A nanobody against an alphaproteobacterial toxin

An arginine sits on a loop of the target, a toxin from Alphaproteobacteria, close to a helical surface rich in aromatic side chains. This is the site addressed by the nanobody examined here. Every structure and outcome described is a computational prediction about the interface, and none is a laboratory measurement.

Target sequence: MKSIKYARQANADLEDITDYTARTWGAQQAKKYIREIRAQVASIANGDAVYQPLQVARSGMFKCRVNRHLVIFEQTNDEIRIIRILHEAMDVPRQITS

Starting nanobody sequence: EVQLVESGGGLVQAGGSLRLSCAASGRTPGLIVMGWFRQAPGKERTFVARIVLPYSSTYYADSVKGRFTISRDNAKNTVYLQMNSLKPEDTAIYYCAAMMFRGDGTDYDYWGQGTQVTVSS

This is the structural model for those sequences.
């Protein structure tokens, strides 16, 4: 089981998702949605998740879906690093390279 | 539910301009994406443009970049497609589509009935 680290930008993405969901559907729904995202991240670290290579970046980057968001991450031998958590409708190449 | 109503289609000469509108009504909180697709005769429906909240980020198909501009009036829940420098190959039925922030599956949740755009040479 790999350790999990969140980049600063990924934490900011989670805050944005929390804020939007809470404003739109309330705090309970925001907590539920964030739990779903974190559970999928845990599944990546456990080797239980299905994910795909992300061709927009150099080798070693991957995407994993949760609902309508994509968890963008890197892997090393001992660690997964969560880079971004982006809505599927966004331009992932532009969000990653900026 | 949400209903989408397109307007602004019509006949225009090549090189001309049209502006399409799409008004969303109903349970609109949570609509984070609004956009346009088009379907030419005998072809599959294809992406044209979308605008994504909260920052109003815009995305375009390569075939329309520099000619089409999408915008959104959030107070009216209305999206616009300004189409300039129109070409005969832009002839299609244009469909408005919208997507909720969350949902089951990856497709757009709501579709309009379409508006015809015909570009004559």
């Amino acid at each position: 089981m790999k350790s999990i680290k969140y980049a600063r930008q990924a934490n900011a993405d989670l805050e944005d998702i929390t804020d939007y969901t809470a404003r739109t559907w309330g705090a309970q729904q925001a907590k539920k949605y964030i739990r779903e995202i974190r559970a999928q991240v845990a599944s990546i670290a456990n080797g239980d998740a299905v994910y795909q290579p992300l061709q927009v970046a150099r080798s070693g980057m991957f995407k994993c879906r949760v609902n309508r968001h994509l968890v963008i991450f890197e892997q090393t031998n001992d660690e997964i690093r969560i880079i971004r958590i982006l809505h599927e409708a966004m331009d992932v190449p532009r969000q990653i390279t900026s | 539910e949400v209903q989408l109503v397109e307007s602004g289609g019509g006949l225009v000469q090549a090189g001309g301009s049209l502006r399409l509108s799409c008004a969303a009504s109903g349970r609109t909180p949570g609509l984070i994406v609004m956009g346009w697709f088009r379907q030419a005769p005998g072809k599959e429906r294809t992406f044209v443009a979308r605008i994504v909240l909260p920052y109003s980020s815009t995305y375009y198909a390569d075939s329309v970049k520099g000619r089409f501009t999408i915008s959104r009036d959030n107070a009216k829940n209305t999206v616009y497609l300004q189409m300039n420098s129109l070409k005969p190959e832009d002839t299609a039925i244009y469909y408005c589509a919208a997507m909720m922030f969350r949902g089951d599956g990856t497709d757009y949740d709501y579709w309009g009935q379409g508006t015809q755009v015909t570009v004559s040479s």

Residues are numbered sequentially along each chain, without an antibody numbering scheme. In the starting model, that arginine, Arg68, forms a salt bridge with Asp109 of the nanobody's CDR3 loop and hydrogen bonds with the loop's backbone. Phe101, also in CDR3, lies among the toxin's aromatic residues, while CDR2 meets the toxin loop from Ala89 to Asp91. Each variant is compared with its parent, the best design up to that point.

The first variant combines I32Y in CDR1 with M100L in CDR3, and its predicted affinity is higher than the parent's. Ile32 only grazes the toxin's Tyr20 and His87, whereas the larger Tyr32 ring rests against both. Leu100 keeps the backbone hydrogen bond that methionine makes to toxin Arg68, and Phe101 loses contact with toxin Tyr33. The added aromatic packing is a plausible cause, although the two effects cannot be separated. Both mutations are carried forward.

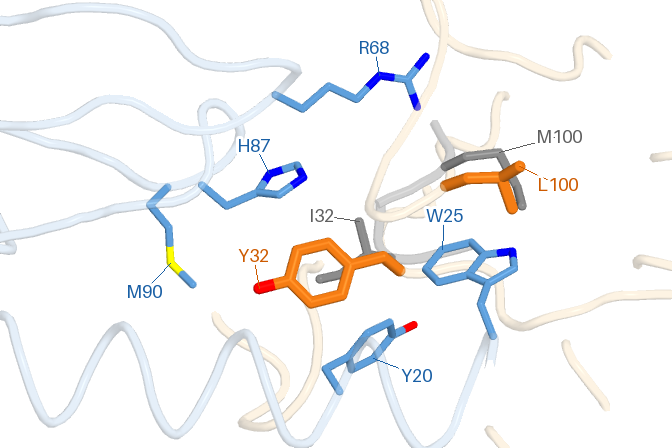
I32Y and M100L beside toxin Tyr20, Trp25, Arg68 and His87, with old side chains gray, new ones orange and toxin residues blue. The close-ups each come from a single predicted structure, whose polar contacts are dashed; the description keeps to bonds found in a majority of the models.

P29T, in CDR1, moves the computed affinity up. Pro29 brushes the toxin's Thr24 and Trp25, and Thr29 brushes only Thr24, so its own contacts explain little. Elsewhere, the backbone of nanobody Leu31 gains a hydrogen bond to toxin Tyr20, and Val52 gains packing against toxin Met90. Removing the rigid proline may let the loop settle more favorably. Thr29 is retained.

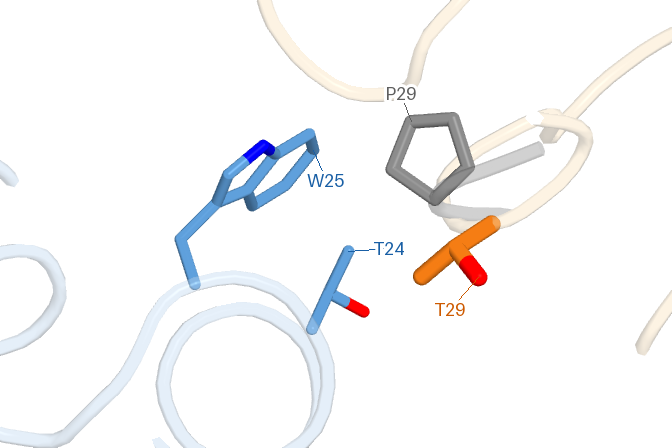
P29T beside toxin Thr24 and Trp25.

The variant with Y59F in CDR2 and F101H in CDR3 is predicted to be a far weaker binder than the parent. In the parent, Tyr59 lies against the toxin's Met90 and Asp91 and hydrogen bonds to the Asp91 backbone, while Phe101 nestles among toxin Ile17, Tyr20, Trp25, His69 and His87. The variant cannot be placed reliably on the toxin. It lacks a hydroxyl at one position and has a smaller, more polar ring at the other, and either could be responsible. The parent stands.

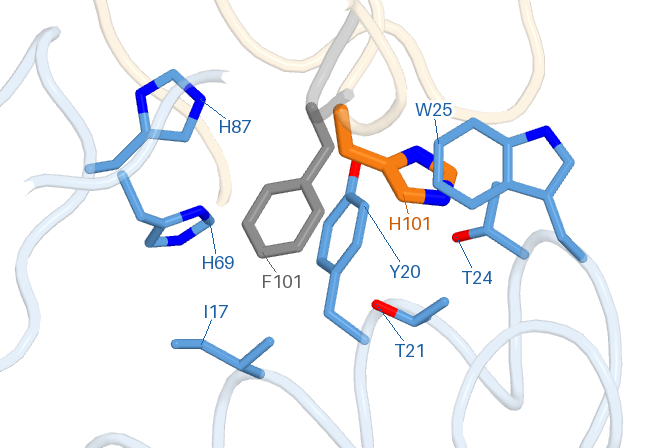
F101H, laid onto the parent's pose, among toxin Ile17, Tyr20, Trp25, His69 and His87.

What R102I produces in CDR3 is weaker modelled binding. Arg102 hydrogen bonds to the toxin's Gln29 and leans on its Tyr33. Isoleucine keeps the Tyr33 contact and adds toxin Thr21 and Trp25, but its side chain cannot form a hydrogen bond. The extra packing apparently fails to repay that loss, and the variant is set aside.

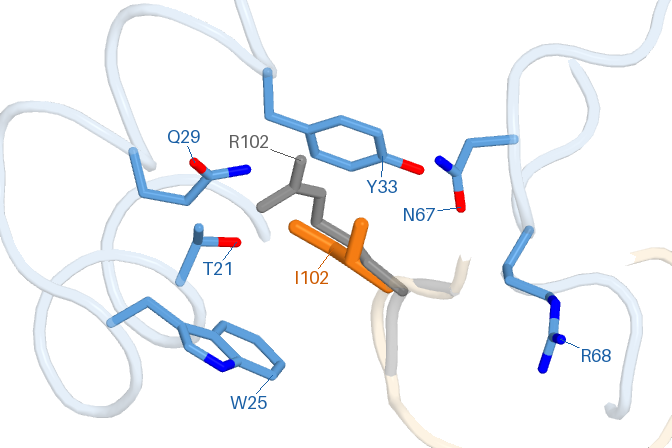
R102I beside toxin Thr21, Trp25, Gln29 and Tyr33.

Pairing G30R in CDR1 with R102I has a favorable effect on predicted binding. Gly30 makes only glancing contact, whereas Arg30 hydrogen bonds to the backbone of toxin Thr24 and lies against toxin Trp25. Ile102 again gives up the bond to Gln29, and meets the toxin's Trp25 and Tyr33. Leu100 replaces Phe101 against that tryptophan, and Leu31 loses its bond to toxin Tyr20. Since R102I alone is unfavorable, the gain points to Arg30, whose long, cationic side chain suits both a backbone carbonyl and an aromatic ring. Both mutations pass into the new parent.

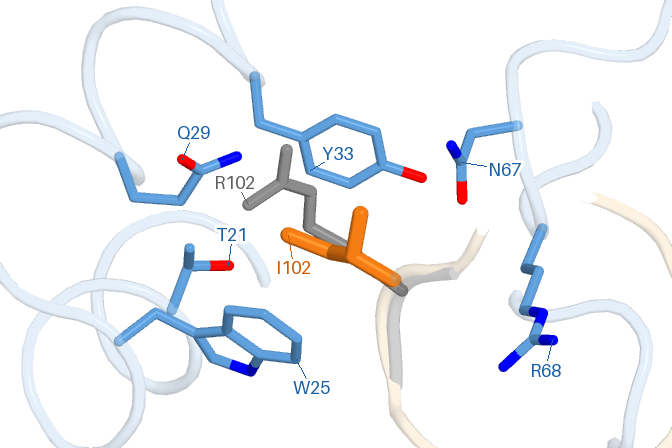
R102I, in the variant that also carries G30R, beside toxin Trp25, Gln29 and Tyr33.

With Y59W in CDR2 and D109A in CDR3, the expected affinity is far lower than the parent's. Alanine cannot replace the salt bridge from Asp109 to toxin Arg68, and tryptophan puts a bulkier ring without a hydroxyl where Tyr59 meets toxin Met90 and Asp91. No dependable complex emerges to apportion the loss, and neither mutation is kept.

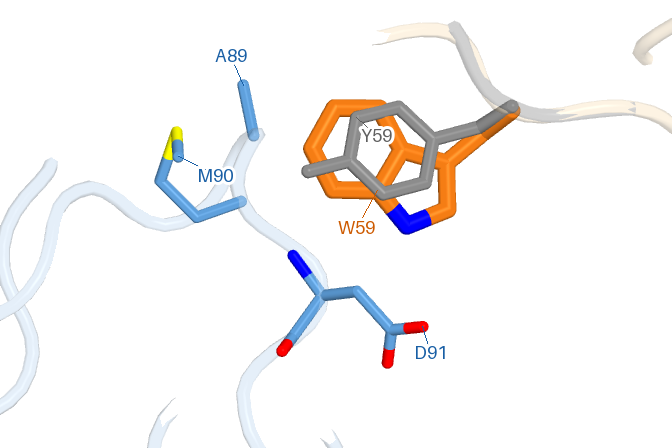
Y59W, laid onto the parent's pose, beside toxin Ala89, Met90 and Asp91.

R50M, in CDR2, sends the computed affinity sharply down. Arg50 rests against toxin Ala89 and hydrogen bonds to its backbone. Methionine offers a long side chain without the charge or the hydrogen bond donors, and the variant's placement becomes uncertain. The polar end of the arginine therefore seems to matter, and Arg50 stays.

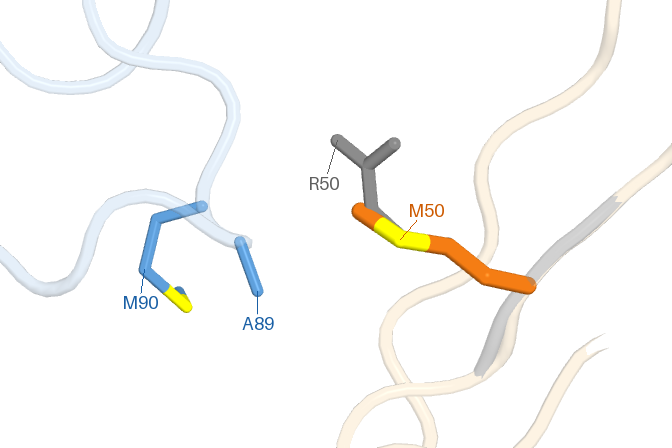
R50M, laid onto the parent's pose, beside toxin Ala89 and Met90.

The D109G variant is modelled as a much weaker binder than the parent. Glycine removes the carboxylate that pairs with toxin Arg68, and no convincing arrangement is found. As a single mutation, it implicates the salt bridge more directly than the earlier pair does, though added flexibility in CDR3 may contribute. Asp109 remains.

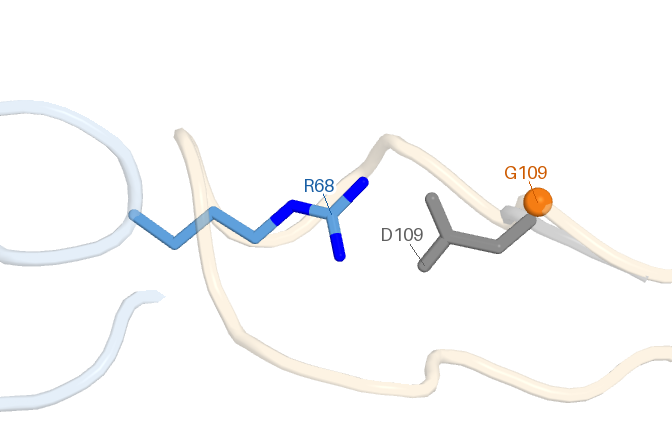
D109G, laid onto the parent's pose, opposite toxin Arg68.

Together, Y59F in CDR2 and D104G in CDR3 produce much weaker predicted binding. The nanobody shifts on the toxin, neither new residue holds a steady contact, and Arg50 loses its packing against toxin Ala89. Because Asp104 only skims toxin Arg68 in the parent, suspicion falls on the tyrosine hydroxyl and the lost bond to toxin Asp91, but a further glycine could also loosen CDR3. The pair is discarded.

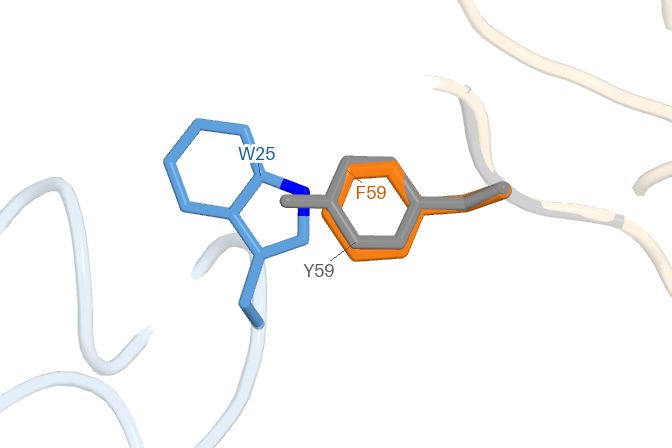
Y59F, with the parent laid onto the variant's pose and toxin Trp25 drawn.

The effect of F101K, in CDR3, is strongly unfavorable for computed binding. The parent's Phe101 fits among toxin Ile17, Tyr20, His69 and His87, with a backbone hydrogen bond to His87. Lysine would bring a flexible, charged chain into a pocket that appears to suit a flat, nonpolar ring. No reliable binding mode results, and Phe101 is kept.

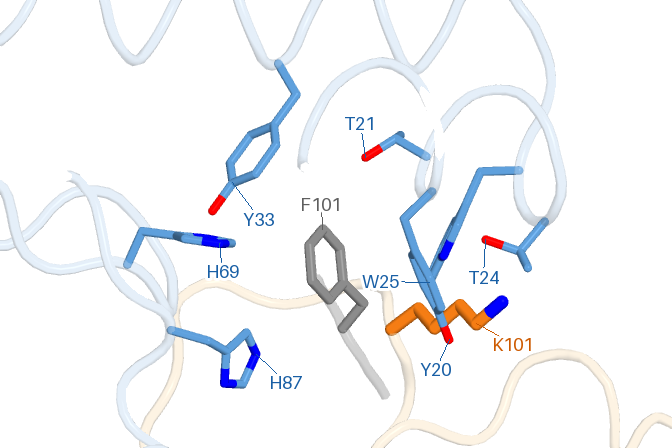
F101K, laid onto the parent's pose, among toxin Tyr20, Trp25, His69 and His87.

For R50I in CDR2 with D107S in CDR3, predicted affinity falls far below the parent's. Isoleucine cannot reproduce the hydrogen bond from Arg50 to toxin Ala89. Asp107 bonds to toxin Arg68 through its backbone, which serine could in principle also do, although a negative charge near the arginine is lost. The complex is too uncertain to inspect, but the result agrees with that of R50M. Neither mutation is adopted.

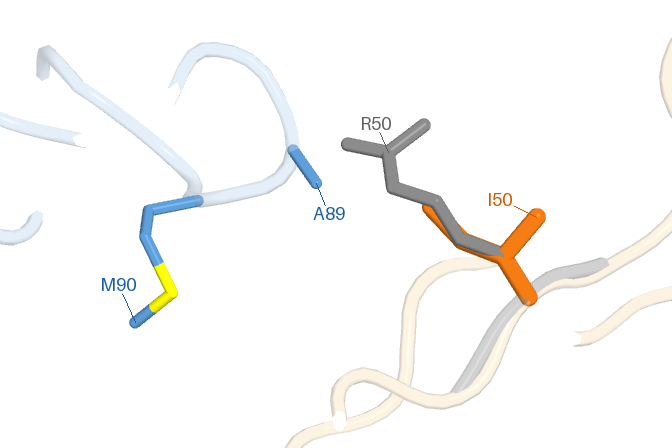
R50I, laid onto the parent's pose, beside toxin Ala89 and Met90.

L100N and D104G, both in CDR3, take the expected affinity steeply down. Leu100 covers part of toxin Trp25 while its backbone bonds to toxin Arg68, and polar asparagine is probably a poorer partner for the tryptophan. However, D104G, which removes a marginal contact with Arg68, now appears in two poor variants and may be harmful itself. The variant has no well-defined position on the toxin and is dropped.

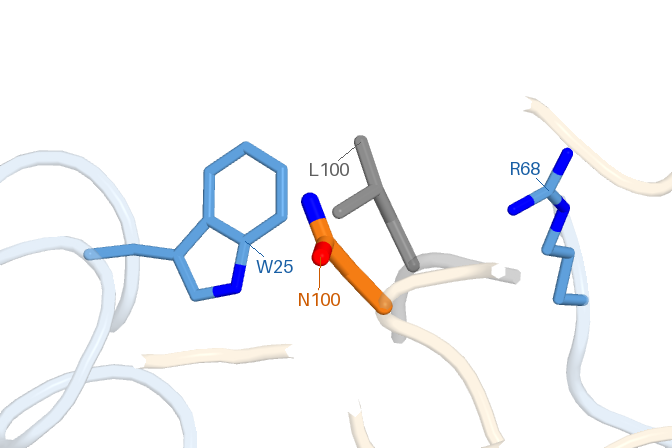
L100N, laid onto the parent's pose, beside toxin Trp25 and Arg68.

The I102N variant, altered in CDR3, is predicted to be a far weaker binder than the parent. Asn102 still meets the toxin's Trp25 and Tyr33 and adds a backbone hydrogen bond to its Arg68. Phe101 regains toxin Tyr33, while nanobody Tyr55 loses toxin Met90. These contacts do not explain so large a loss, although holding a short, polar amide against aromatic rings may be costly. Ile102 stays.

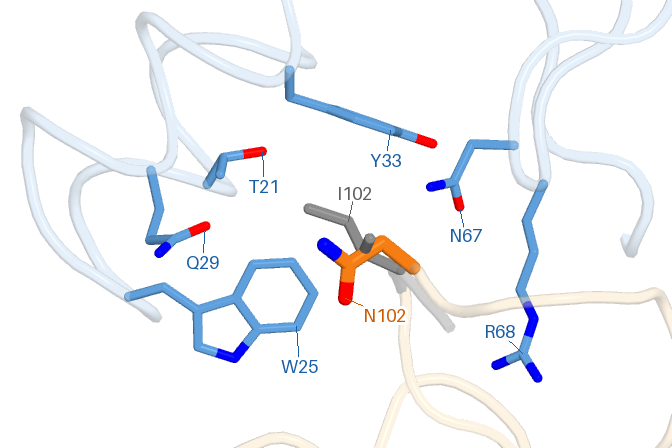
I102N beside toxin Trp25, Tyr33 and Arg68.

What Y32M in CDR1 and G103K in CDR3 produce is much weaker modelled binding. Methionine removes the ring that lies against toxin Tyr20 and His87, and lysine adds a long, positive side chain where the Gly103 backbone bonds to toxin Asn67, next to Arg68. Lost packing, crowding or repulsion could each explain why no credible complex forms. The parent is unchanged.

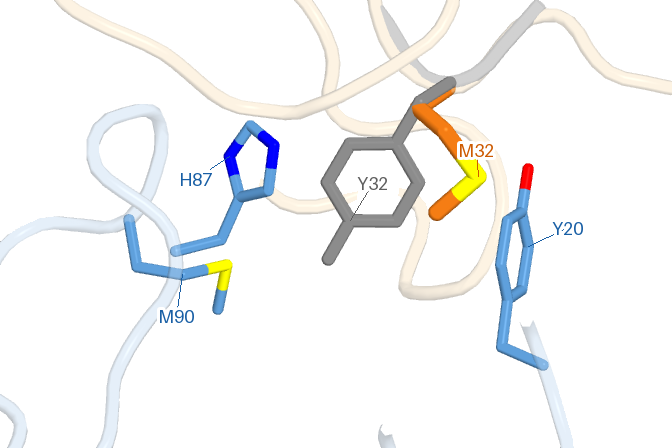
Y32M, laid onto the parent's pose, beside toxin Tyr20, His87 and Met90.

T29I in CDR1 with L100M in CDR3 is strongly unfavorable for predicted binding. Thr29 scarcely reaches toxin Thr24, while Leu100 contacts toxin Trp25 and Arg68, and the new residues' contacts cannot be assigned with confidence. Methionine supports the backbone bond to Arg68 in the starting design, so the size of the loss is not readily explained. Neither mutation is retained.

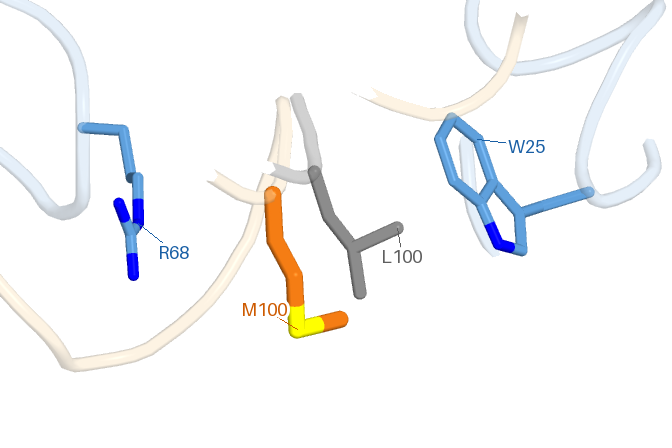
L100M beside toxin Trp25 and Arg68.

With Y32D in CDR1 and T106I in CDR3, the computed affinity is much lower than the parent's. Aspartate puts a small, charged group in place of the ring against toxin Tyr20 and His87. Isoleucine puts a nonpolar group where Thr106 lightly touches the toxin's charged Arg65 and Glu88. Either mismatch could account for the unresolved binding mode, and the variant is set aside.

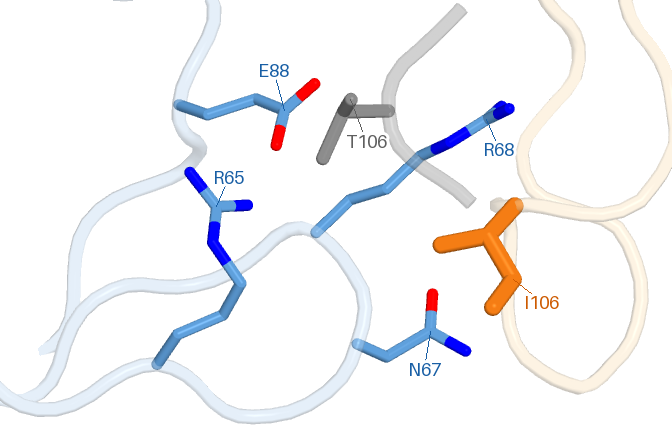
T106I, laid onto the parent's pose, near toxin Arg65, Asn67, Arg68 and Glu88.

G103Y and G105I, both in CDR3, drive the predicted affinity far down. In the parent, the backbones of these glycines bond to toxin Asn67 and Arg68, respectively. Bulky side chains probably obstruct that close approach or prevent the turn that glycine allows. No trustworthy placement is found, and the parent stands.

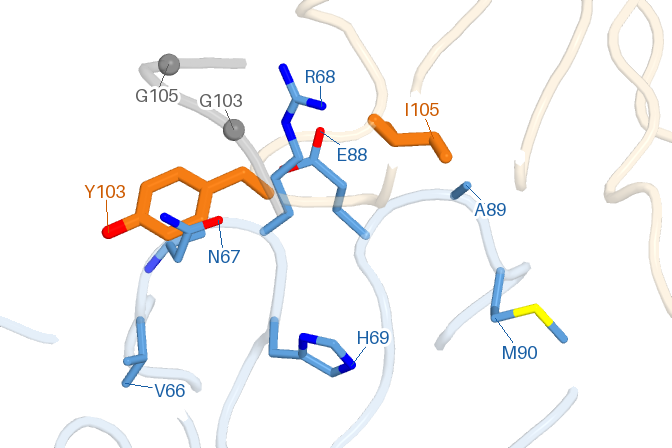
G103Y and G105I, laid onto the parent's pose, near toxin Asn67, Arg68, Glu88 and Ala89.

The best design overall is thus the variant carrying P29T, G30R, I32Y, M100L and R102I. It is predicted to bind far better than the starting nanobody, and its interface is modelled with confidence.

Final nanobody sequence: EVQLVESGGGLVQAGGSLRLSCAASGRTTRLYVMGWFRQAPGKERTFVARIVLPYSSTYYADSVKGRFTISRDNAKNTVYLQMNSLKPEDTAIYYCAAMLFIGDGTDYDYWGQGTQVTVSS

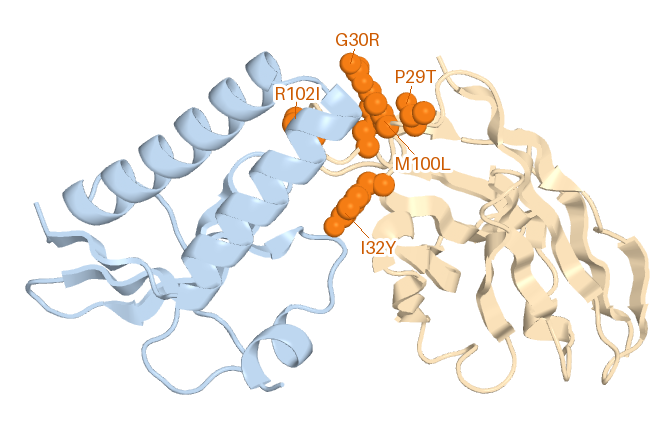
The final complex, with the toxin pale blue, the nanobody pale orange and the side chains that differ from the start as orange spheres.

Against this toxin, the predictions favor a binder that meets Arg68 with a carboxylate at position 109 and a closely fitting CDR3 backbone, with glycine at 103 and 105. On the toxin's aromatic surface they favor phenylalanine at 101, in the pocket of Ile17, Tyr20, His69 and His87, and arginine at 30, reaching Thr24 and Trp25. Tyrosine at 32 and leucine at 100 also appear suitable, though the evidence comes only from paired mutations. Threonine is preferred to proline at 29. At 102, isoleucine is much preferred to asparagine, but arginine does better than isoleucine in their only direct comparison.

Along the toxin loop from Ala89 to Asp91, the predictions favor side chains that both pack and hydrogen bond to its backbone, namely arginine at 50 and probably tyrosine at 59. They argue against removing those polar groups or the acid at 109, against putting charge into the pocket at 101, and against adding bulk where the CDR3 glycines approach the toxin.